# Fitting a nanobody to a transcriptional regulator from Rhodospirillales

A protein surface that mixes greasy and polar groups poses a double problem. A binder gains by covering the hydrocarbon, but any charge or backbone carbonyl buried along the way loses its water and needs a new partner. The site considered here, on a transcriptional regulator from Rhodospirillales, was such a surface, built from helices and short loops.

Target sequence: MTDTPNPIDIQVGARVKLRRQLLGLSQTDLADSLGLTFQQVQKYEKGTNRVSASKLYQLSQTLDVPVAFFFDGLGGEAAETAEVPALTADAVRLVAAFETIHDQAIRAQVVQITRAISAAQPAAVDERLVSAARQAAE

Starting nanobody: QVQLQESGGGLVQAGGSLRLSCAASGSIAEFNSLTWYRQAPGKQREWVATMLVTGKTNYASSVEGRFTLSRDNAKNTVYLQMNSLKPEDTAVYYCNLYMDGKKYWGQGTQVTVSS

This is the structural model for those sequences.
């Protein structure tokens, strides 16, 4: 018997946290809407408490996403990005806008265009280091 | 910089209705969420209801079925229709807008429900 969190539960928890943050809800707000304690939501988000199927469905309704959203990134493209990082304010805005696009072909094009723009940027390690240092000093 | 102003509070008899407004100084078309909270004297602020940008609404169990959120983007306003009011609904009601990674608060509007 292992007490180590299941990697799938960690991923599901990270997706719950991502969506909650995109909506500007606190862990307490989410807990209140689900009839849970703040501590239970915190454990779900860390993957240390497994989310039951019924609670996962409630989460999908409360957070206004399909249940499949919580499993996005398992075993595929997201294996290259195993962690859901904290998002900057402009990244939150971008993700929120993207989620309103329902046509799968259009969603793929937006991702493709974003990647192309990223690849076309002048990529200098020194510039990234300088930029990060300046932001930290600000 | 968005400013919010709540209005529509007042004194009402139990069983009555009020409609609160949360009017924004700028466009609310691209908010992530708008949430109503309430705070009764001597108590902690309590979540009441949230509207998401998609129009999806969620309510606290204590108000579900009695309170309804709606929005008018042309007026940059979100409304909270409060029906079948009870004395325990007496509180200062605050709206909170989450947009562009920031939370904006109004000054609050007093709702008093007499028995």
């Amino acid at each position: 018997m292992t007490d180590t969190p299941n990697p799938i539960d960690i991923q599901v928890g990270a997706r719950v946290k991502l969506r909650r943050q995109l909506l500007g809800l606190s862990q307490t707000d989410l807990a209140d809407s689900l009839g849970l304690t703040f501590q239970q939501v915190q454990k779900y988000e860390k993957g240390t408490n497994r989310v039951s199927a019924s609670k996962l469905y409630q989460l999908s309704q409360t957070l206004d996403v399909p249940v499949a959203f919580f499993f996005d990134g398992l075993g595929g493209e997201a294996a290259e990005t195993a962690e859901v990082p904290a998002l900057t304010a402009d990244a939150v805005r971008l993700v929120a806008a993207f989620e309103t696009i329902h046509d799968q072909a259009i969603r793929a094009q937006v991702v493709q265009i974003t990647r192309a723009i990223s690849a076309a940027q002048p990529a200098a390690v020194d510039e990234r280091l300088v930029s990060a240092a300046r932001q930290a000093a600000e | 910089q968005v400013q919010l102003q709540e209005s529509g509070g007042g004194l009402v008899q139990a069983g009555g209705s009020l409609r609160l407004s949360c009017a924004a100084s700028g466009s609310i078309a691209e908010f992530n969420s708008l949430t109503w909270y309430r705070q009764a004297p001597g108590k902690q602020r309590e979540w009441v209801a949230t509207m998401l940008v998609t129009g999806k609404t969620n309510y606290a169990s204590s108000v579900e079925g009695r309170f309804t959120l709606s929005r008018d983007n042309a007026k940059n306003t979100v409304y909270l229709q409060m029906n079948s009011l009870k004395p325990e609904d007496t509180a200062v009601y605050y709206c909170n807008l989450y947009m562009d990674g920031k939370k904006y608060w109004g000054q609050g509007t007093q709702v008093t429900v007499s028995s």

All structures and changes in binding were computed from predicted interfaces, and none was measured. Residues are numbered sequentially along each chain, without an antibody numbering scheme.

At the start, the nanobody's CDR1 and CDR3 loops met target L22, L23 and G24, its CDR2 met target Q61, T62 and D64, and its framework met target D29, D32 and S33. Each variant was compared with the parent sequence, meaning the best design up to that point.

## N32→V, S33→I, K56→R and Y98→L

With these four swaps present, the binder's hold was predicted to loosen greatly. In CDR1, N32 and S33 had hydrogen-bonded to the backbone of target L22 and L23, respectively. K56 in CDR2 had rested against target Q61 and D64, and Y98 in CDR3 against target L23 and G24. The variant could not be placed reliably. Valine and isoleucine lack side-chain hydrogen-bonding groups, a possible cause, but no swap could be blamed individually.

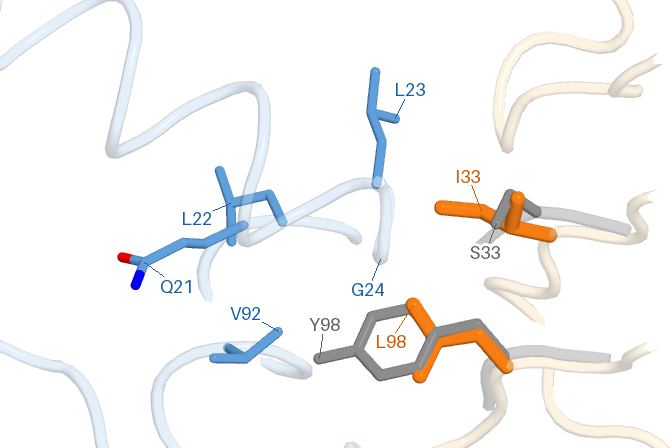
Y98→L and S33→I are laid onto the parent's pose near target L22, L23 and G24, with old side chains gray, new ones orange and target residues blue. The close-ups each come from a single predicted structure, whose polar contacts are dashed; the text goes by what most predictions agree on, which may be fewer bonds.

## N58→Y and D100→A

This pair seemed to hurt predicted binding severely. Binder N58, in CDR2, had touched target T62 and hydrogen-bonded to its backbone, whereas D100, in CDR3, had no stable partner. No dependable complex emerged. Replacing a small amide with a bulky ring was the likelier cause, though the swaps were not separated.

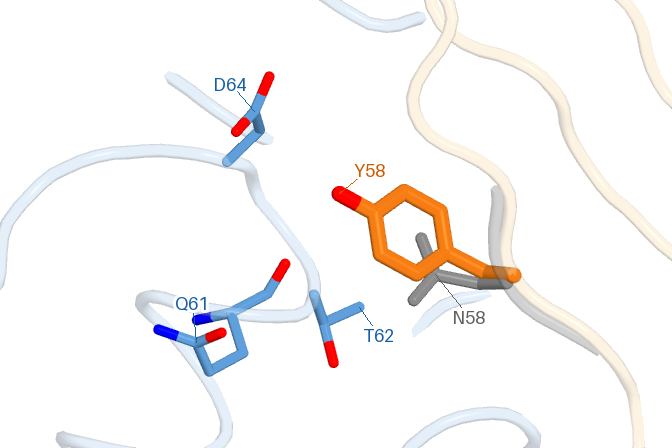
N58→Y is laid onto the parent's pose beside target Q61, T62 and D64.

## T50→P

The takeaway for T50→P was that computed binding deteriorated sharply. This CDR2 threonine had only grazed target L25, yet the variant had no well-defined placement. Proline restricts the backbone and lacks an amide hydrogen, so it may have distorted the strand leading into CDR2.

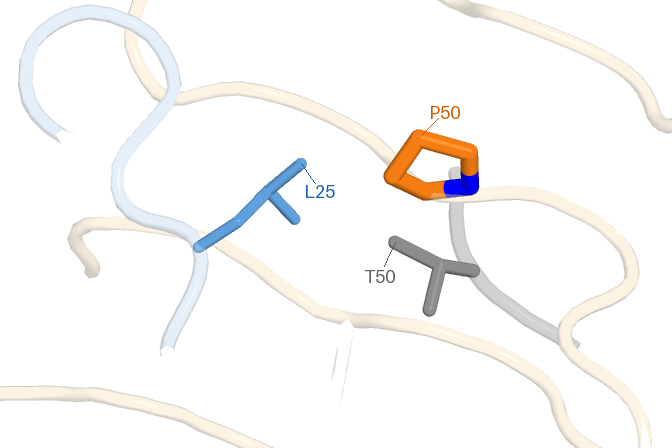
T50→P is shown beside target L25.

## T54→V and N58→L

Two swaps were made in CDR2, and the predicted outcome was a steep decline. Binder T54 had hydrogen-bonded to target D64, and N58 to the backbone of target T62. The replacements kept roughly the same shapes without the polar groups, and the binding geometry became uncertain. Either lost bond might have mattered. The starting design remained the parent sequence.

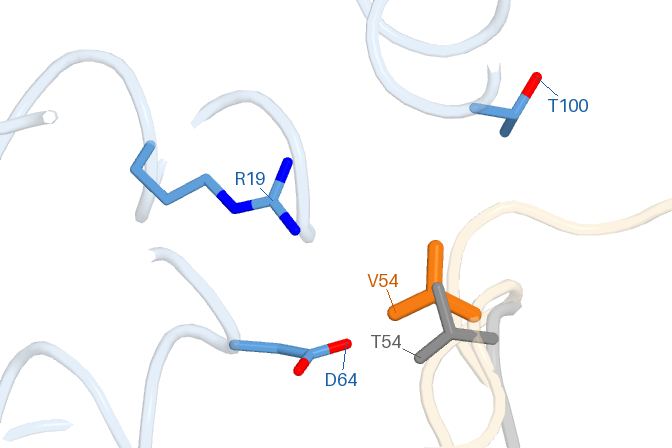
T54→V is laid onto the parent's pose with target R19, D64 and T100.

## T54→S and D100→L

Provided both swaps were present, the modelled hold tightened. Serine retained a hydroxyl and kept the hydrogen bond to target D64. Binder L100 settled against target A97, where aspartate had made no lasting contact, and N32 gained a hydrogen bond to the backbone of target A96. Leucine plausibly suited this alanine-bearing helix better than a charge did, although neither swap was tested alone. Both were carried forward.

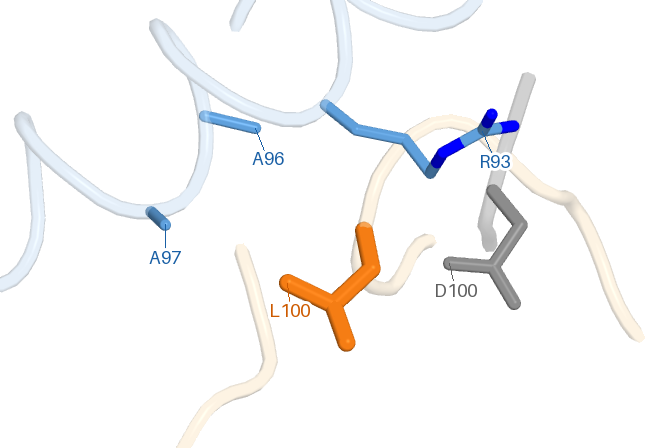
D100→L is shown near target R93, A96 and A97.

## N32→Y

This swap appeared very harmful to predicted binding. Binder N32 had linked two stretches of target backbone, hydrogen-bonding at L22 and A96 while lying against A96. With tyrosine, no credible arrangement was found, suggesting that the space between them could not accept a large, rigid ring.

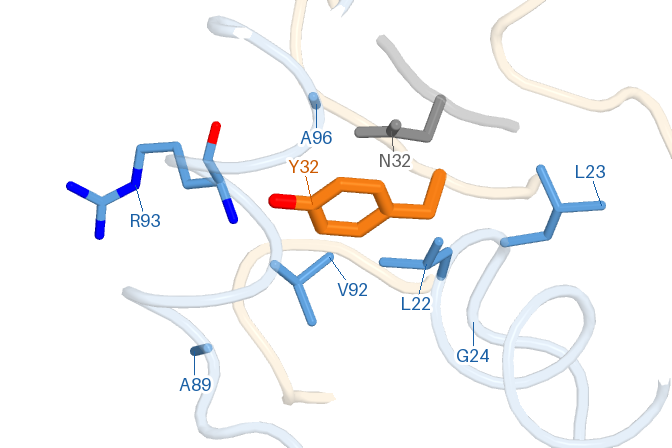
N32→Y is shown among target L22, L23, V92 and A96.

## N32→Q

For N32→Q, computed binding held about steady. Glutamine still touched target A96 but lost both backbone hydrogen bonds. Elsewhere, binder Y98 gained one to the backbone of target Q21, and K102 came against target R93. These gains may have offset the losses, with the flexible amide fitting where tyrosine apparently had not. The swap was not adopted here.

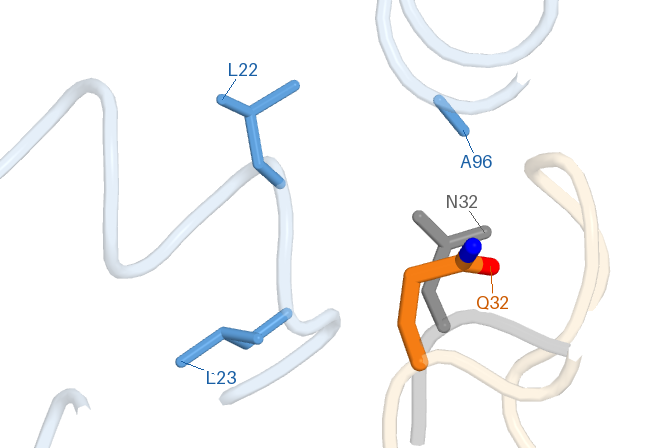
N32→Q is shown with target L22, L23 and A96.

## S33→A

Changing S33 to alanine brought a large decline in predicted binding. The serine had hydrogen-bonded to the backbone of target L23, and without it the complex was poorly defined. Because alanine removes only the hydroxyl and adds no bulk, that bond was probably an anchor.

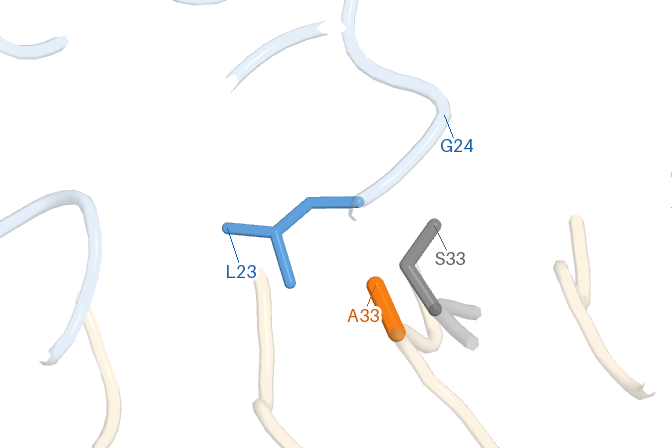
S33→A is shown beside target L23 and G24.

## N32→Q, Y98→F, K102→D and K103→R

With this set in place, the binder was expected to hold more tightly. Q32 rested on target L23, in place of asparagine's contacts with L22 and A96. In CDR3, F98 kept tyrosine's contacts with target L23 and G24 and added V92, a fitting neighbor for a nonpolar ring. D102 formed a salt bridge with target R93, whereas lysine, of like charge to arginine, had no steady partner. R103 preserved the hydrogen bond to the backbone of target G24, though with less packing.

Since N32→Q alone had been neutral, the gain probably involved CDR3, but no single swap could be credited. All four entered the parent sequence.

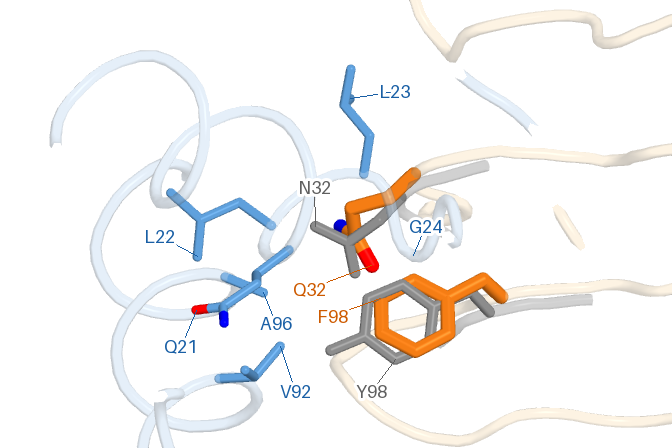
Y98→F and N32→Q are shown near target L23, G24, V92 and A96.

## T50→P, S54→T, G101→Y and D102→Q

These swaps together seemed to damage modelled binding badly, and the variant's position was unresolved. Binder T50 had brushed target L25, and S54 had bonded to target D64. G101 had lightly touched target V92, R93 and A96, perhaps leaving little room for tyrosine, and glutamine could not maintain D102's salt bridge to target R93. However, T50→P had been very damaging alone and might have sufficed.

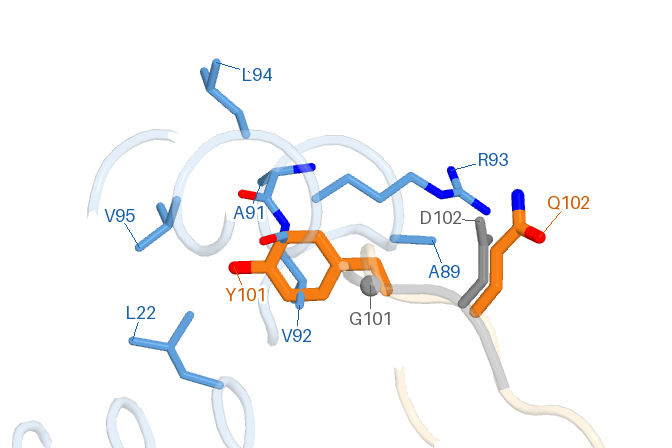
G101→Y and D102→Q are laid onto the parent's pose near target L22, V92 and R93.

## L52→T

The result for L52→T was essentially unchanged predicted binding. Like leucine, threonine at this CDR2 position touched target L23 and D64, and it added a hydrogen bond to D64. Binder N58 moved its backbone bond from target T62 to Q61, and F98 reached target L22. The new bond may only have repaid the cost of displacing water. The parent sequence kept leucine.

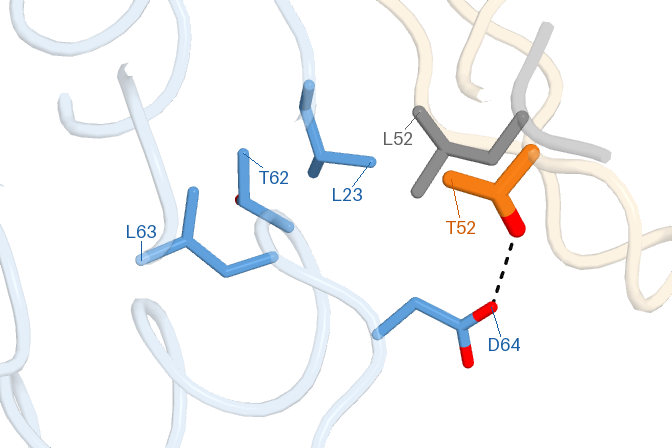
L52→T is shown with target L23, T62, L63 and D64.

## V53→G

Glycine replaced V53 in CDR2, and the computed outcome was an improvement. The contacts did not explain it. Neither residue engaged the target steadily, while binder L52 lost its contact with target D64 and K56 lost a hydrogen bond to target Q61. Glycine may have eased the loop's turn. The swap was carried forward.

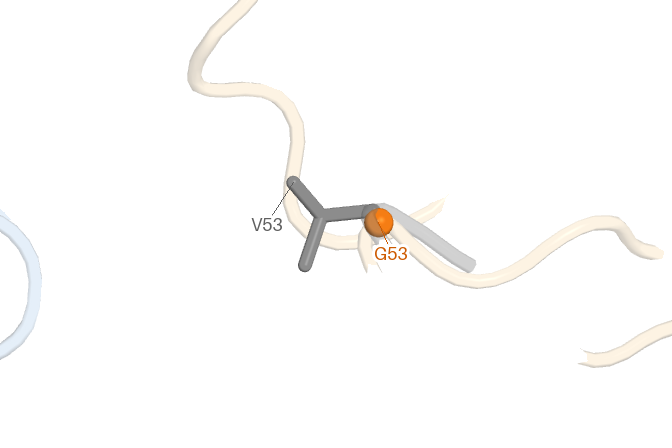
V53→G is shown with no target residue close enough to be drawn.

## S33→G, S54→T, N58→V and L100→F

Given these four swaps, the predicted hold loosened greatly. Binder G33 only skimmed target L23, and V58 still touched target T62, but both positions lost their backbone hydrogen bonds. T54 kept the bond to target D64, and F100 pressed on target A97, which leucine had by then only brushed. Binder Q32 shifted from target L23 to A96, and L52 and K56 recovered their contacts with target D64 and Q61. The lost backbone bonds were the likeliest explanation, in keeping with S33→A.

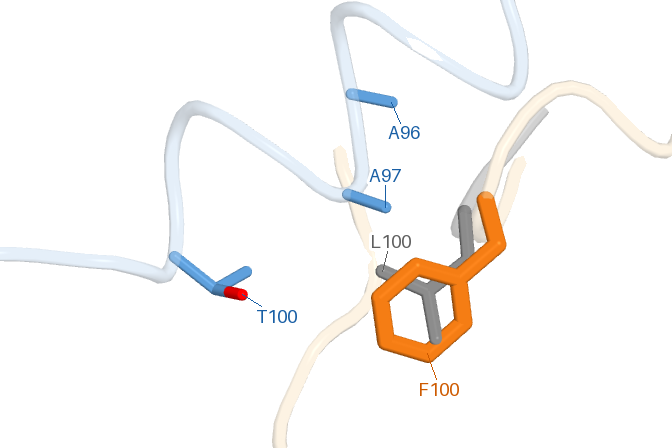
L100→F is shown beside target A96, A97 and T100.

## L52→F and D102→H

This pair appeared to weaken predicted binding. Binder F52 extended leucine's contact with target L23 to L25, L63 and D64. H102 stayed against target R93, but the salt bridge disappeared, as expected for a mostly neutral side chain. Either that loss or crowding by the phenyl ring could have outweighed the broader packing.

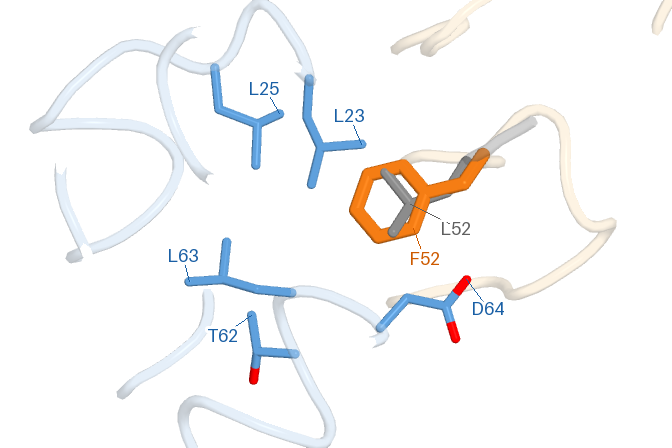
L52→F is shown among target L23, L25, L63 and D64.

## S33→L

Under S33→L, computed binding deteriorated markedly. The hydrogen bond to the backbone of target L23 was no longer possible, and the variant had no trustworthy placement. Leucine did not rescue what alanine had lost, which again pointed to the hydroxyl.

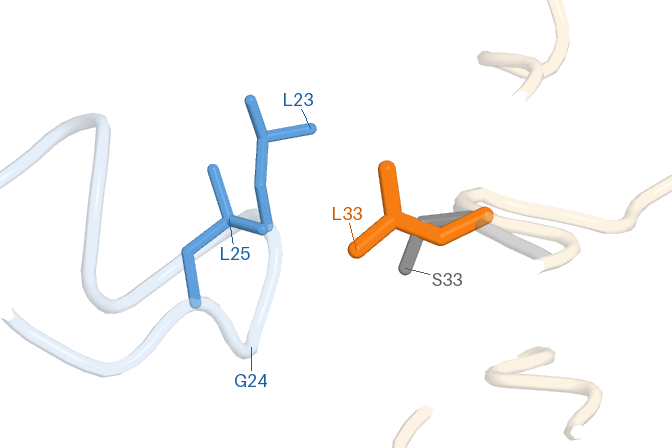
S33→L is shown near target L23, G24 and L25.

## The resulting design and what the target wants

The best design carried N32→Q, V53→G, T54→S, Y98→F, D100→L, K102→D and K103→R. It was predicted to bind far better than the start, with moderate confidence in its interface.

Final nanobody: QVQLQESGGGLVQAGGSLRLSCAASGSIAEFQSLTWYRQAPGKQREWVATMLGSGKTNYASSVEGRFTLSRDNAKNTVYLQMNSLKPEDTAVYYCNLFMLGDRYWGQGTQVTVSS

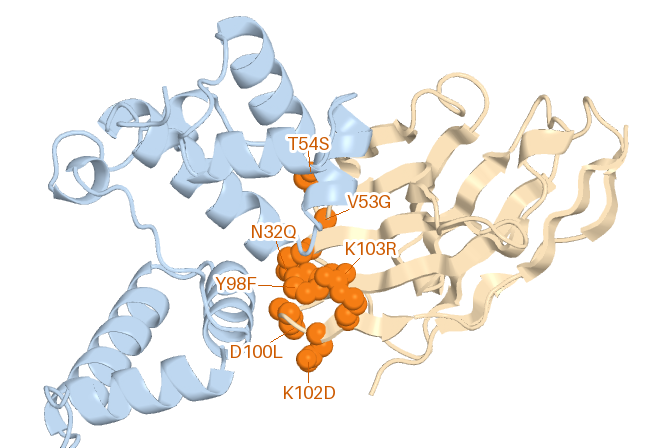
The final complex is shown with the target pale blue, the binder pale orange and side chains differing from the start as orange spheres.

The predictions favored polar side chains that met the target's exposed backbone: binder S33 at L23, N58 at T62, and a basic residue at 103 at G24. The evidence was strongest for S33, since N58 and position 103 were only changed alongside other swaps. The favored designs also paired a hydroxyl at binder position 54 with target D64, and an aspartate at 102 with target R93.

Around these bonds, the predictions favored F98 over target L23 and G24, leucine at 100, glycine at 53, asparagine or glutamine at 32, and leucine or threonine at 52. Framework Y37 and W47, never varied, covered target D29, D32 and S33. The swaps to avoid were proline at binder position 50, a bulky ring at 32, loss of the hydroxyl at 33 and, less certainly, loss of the amide at 58.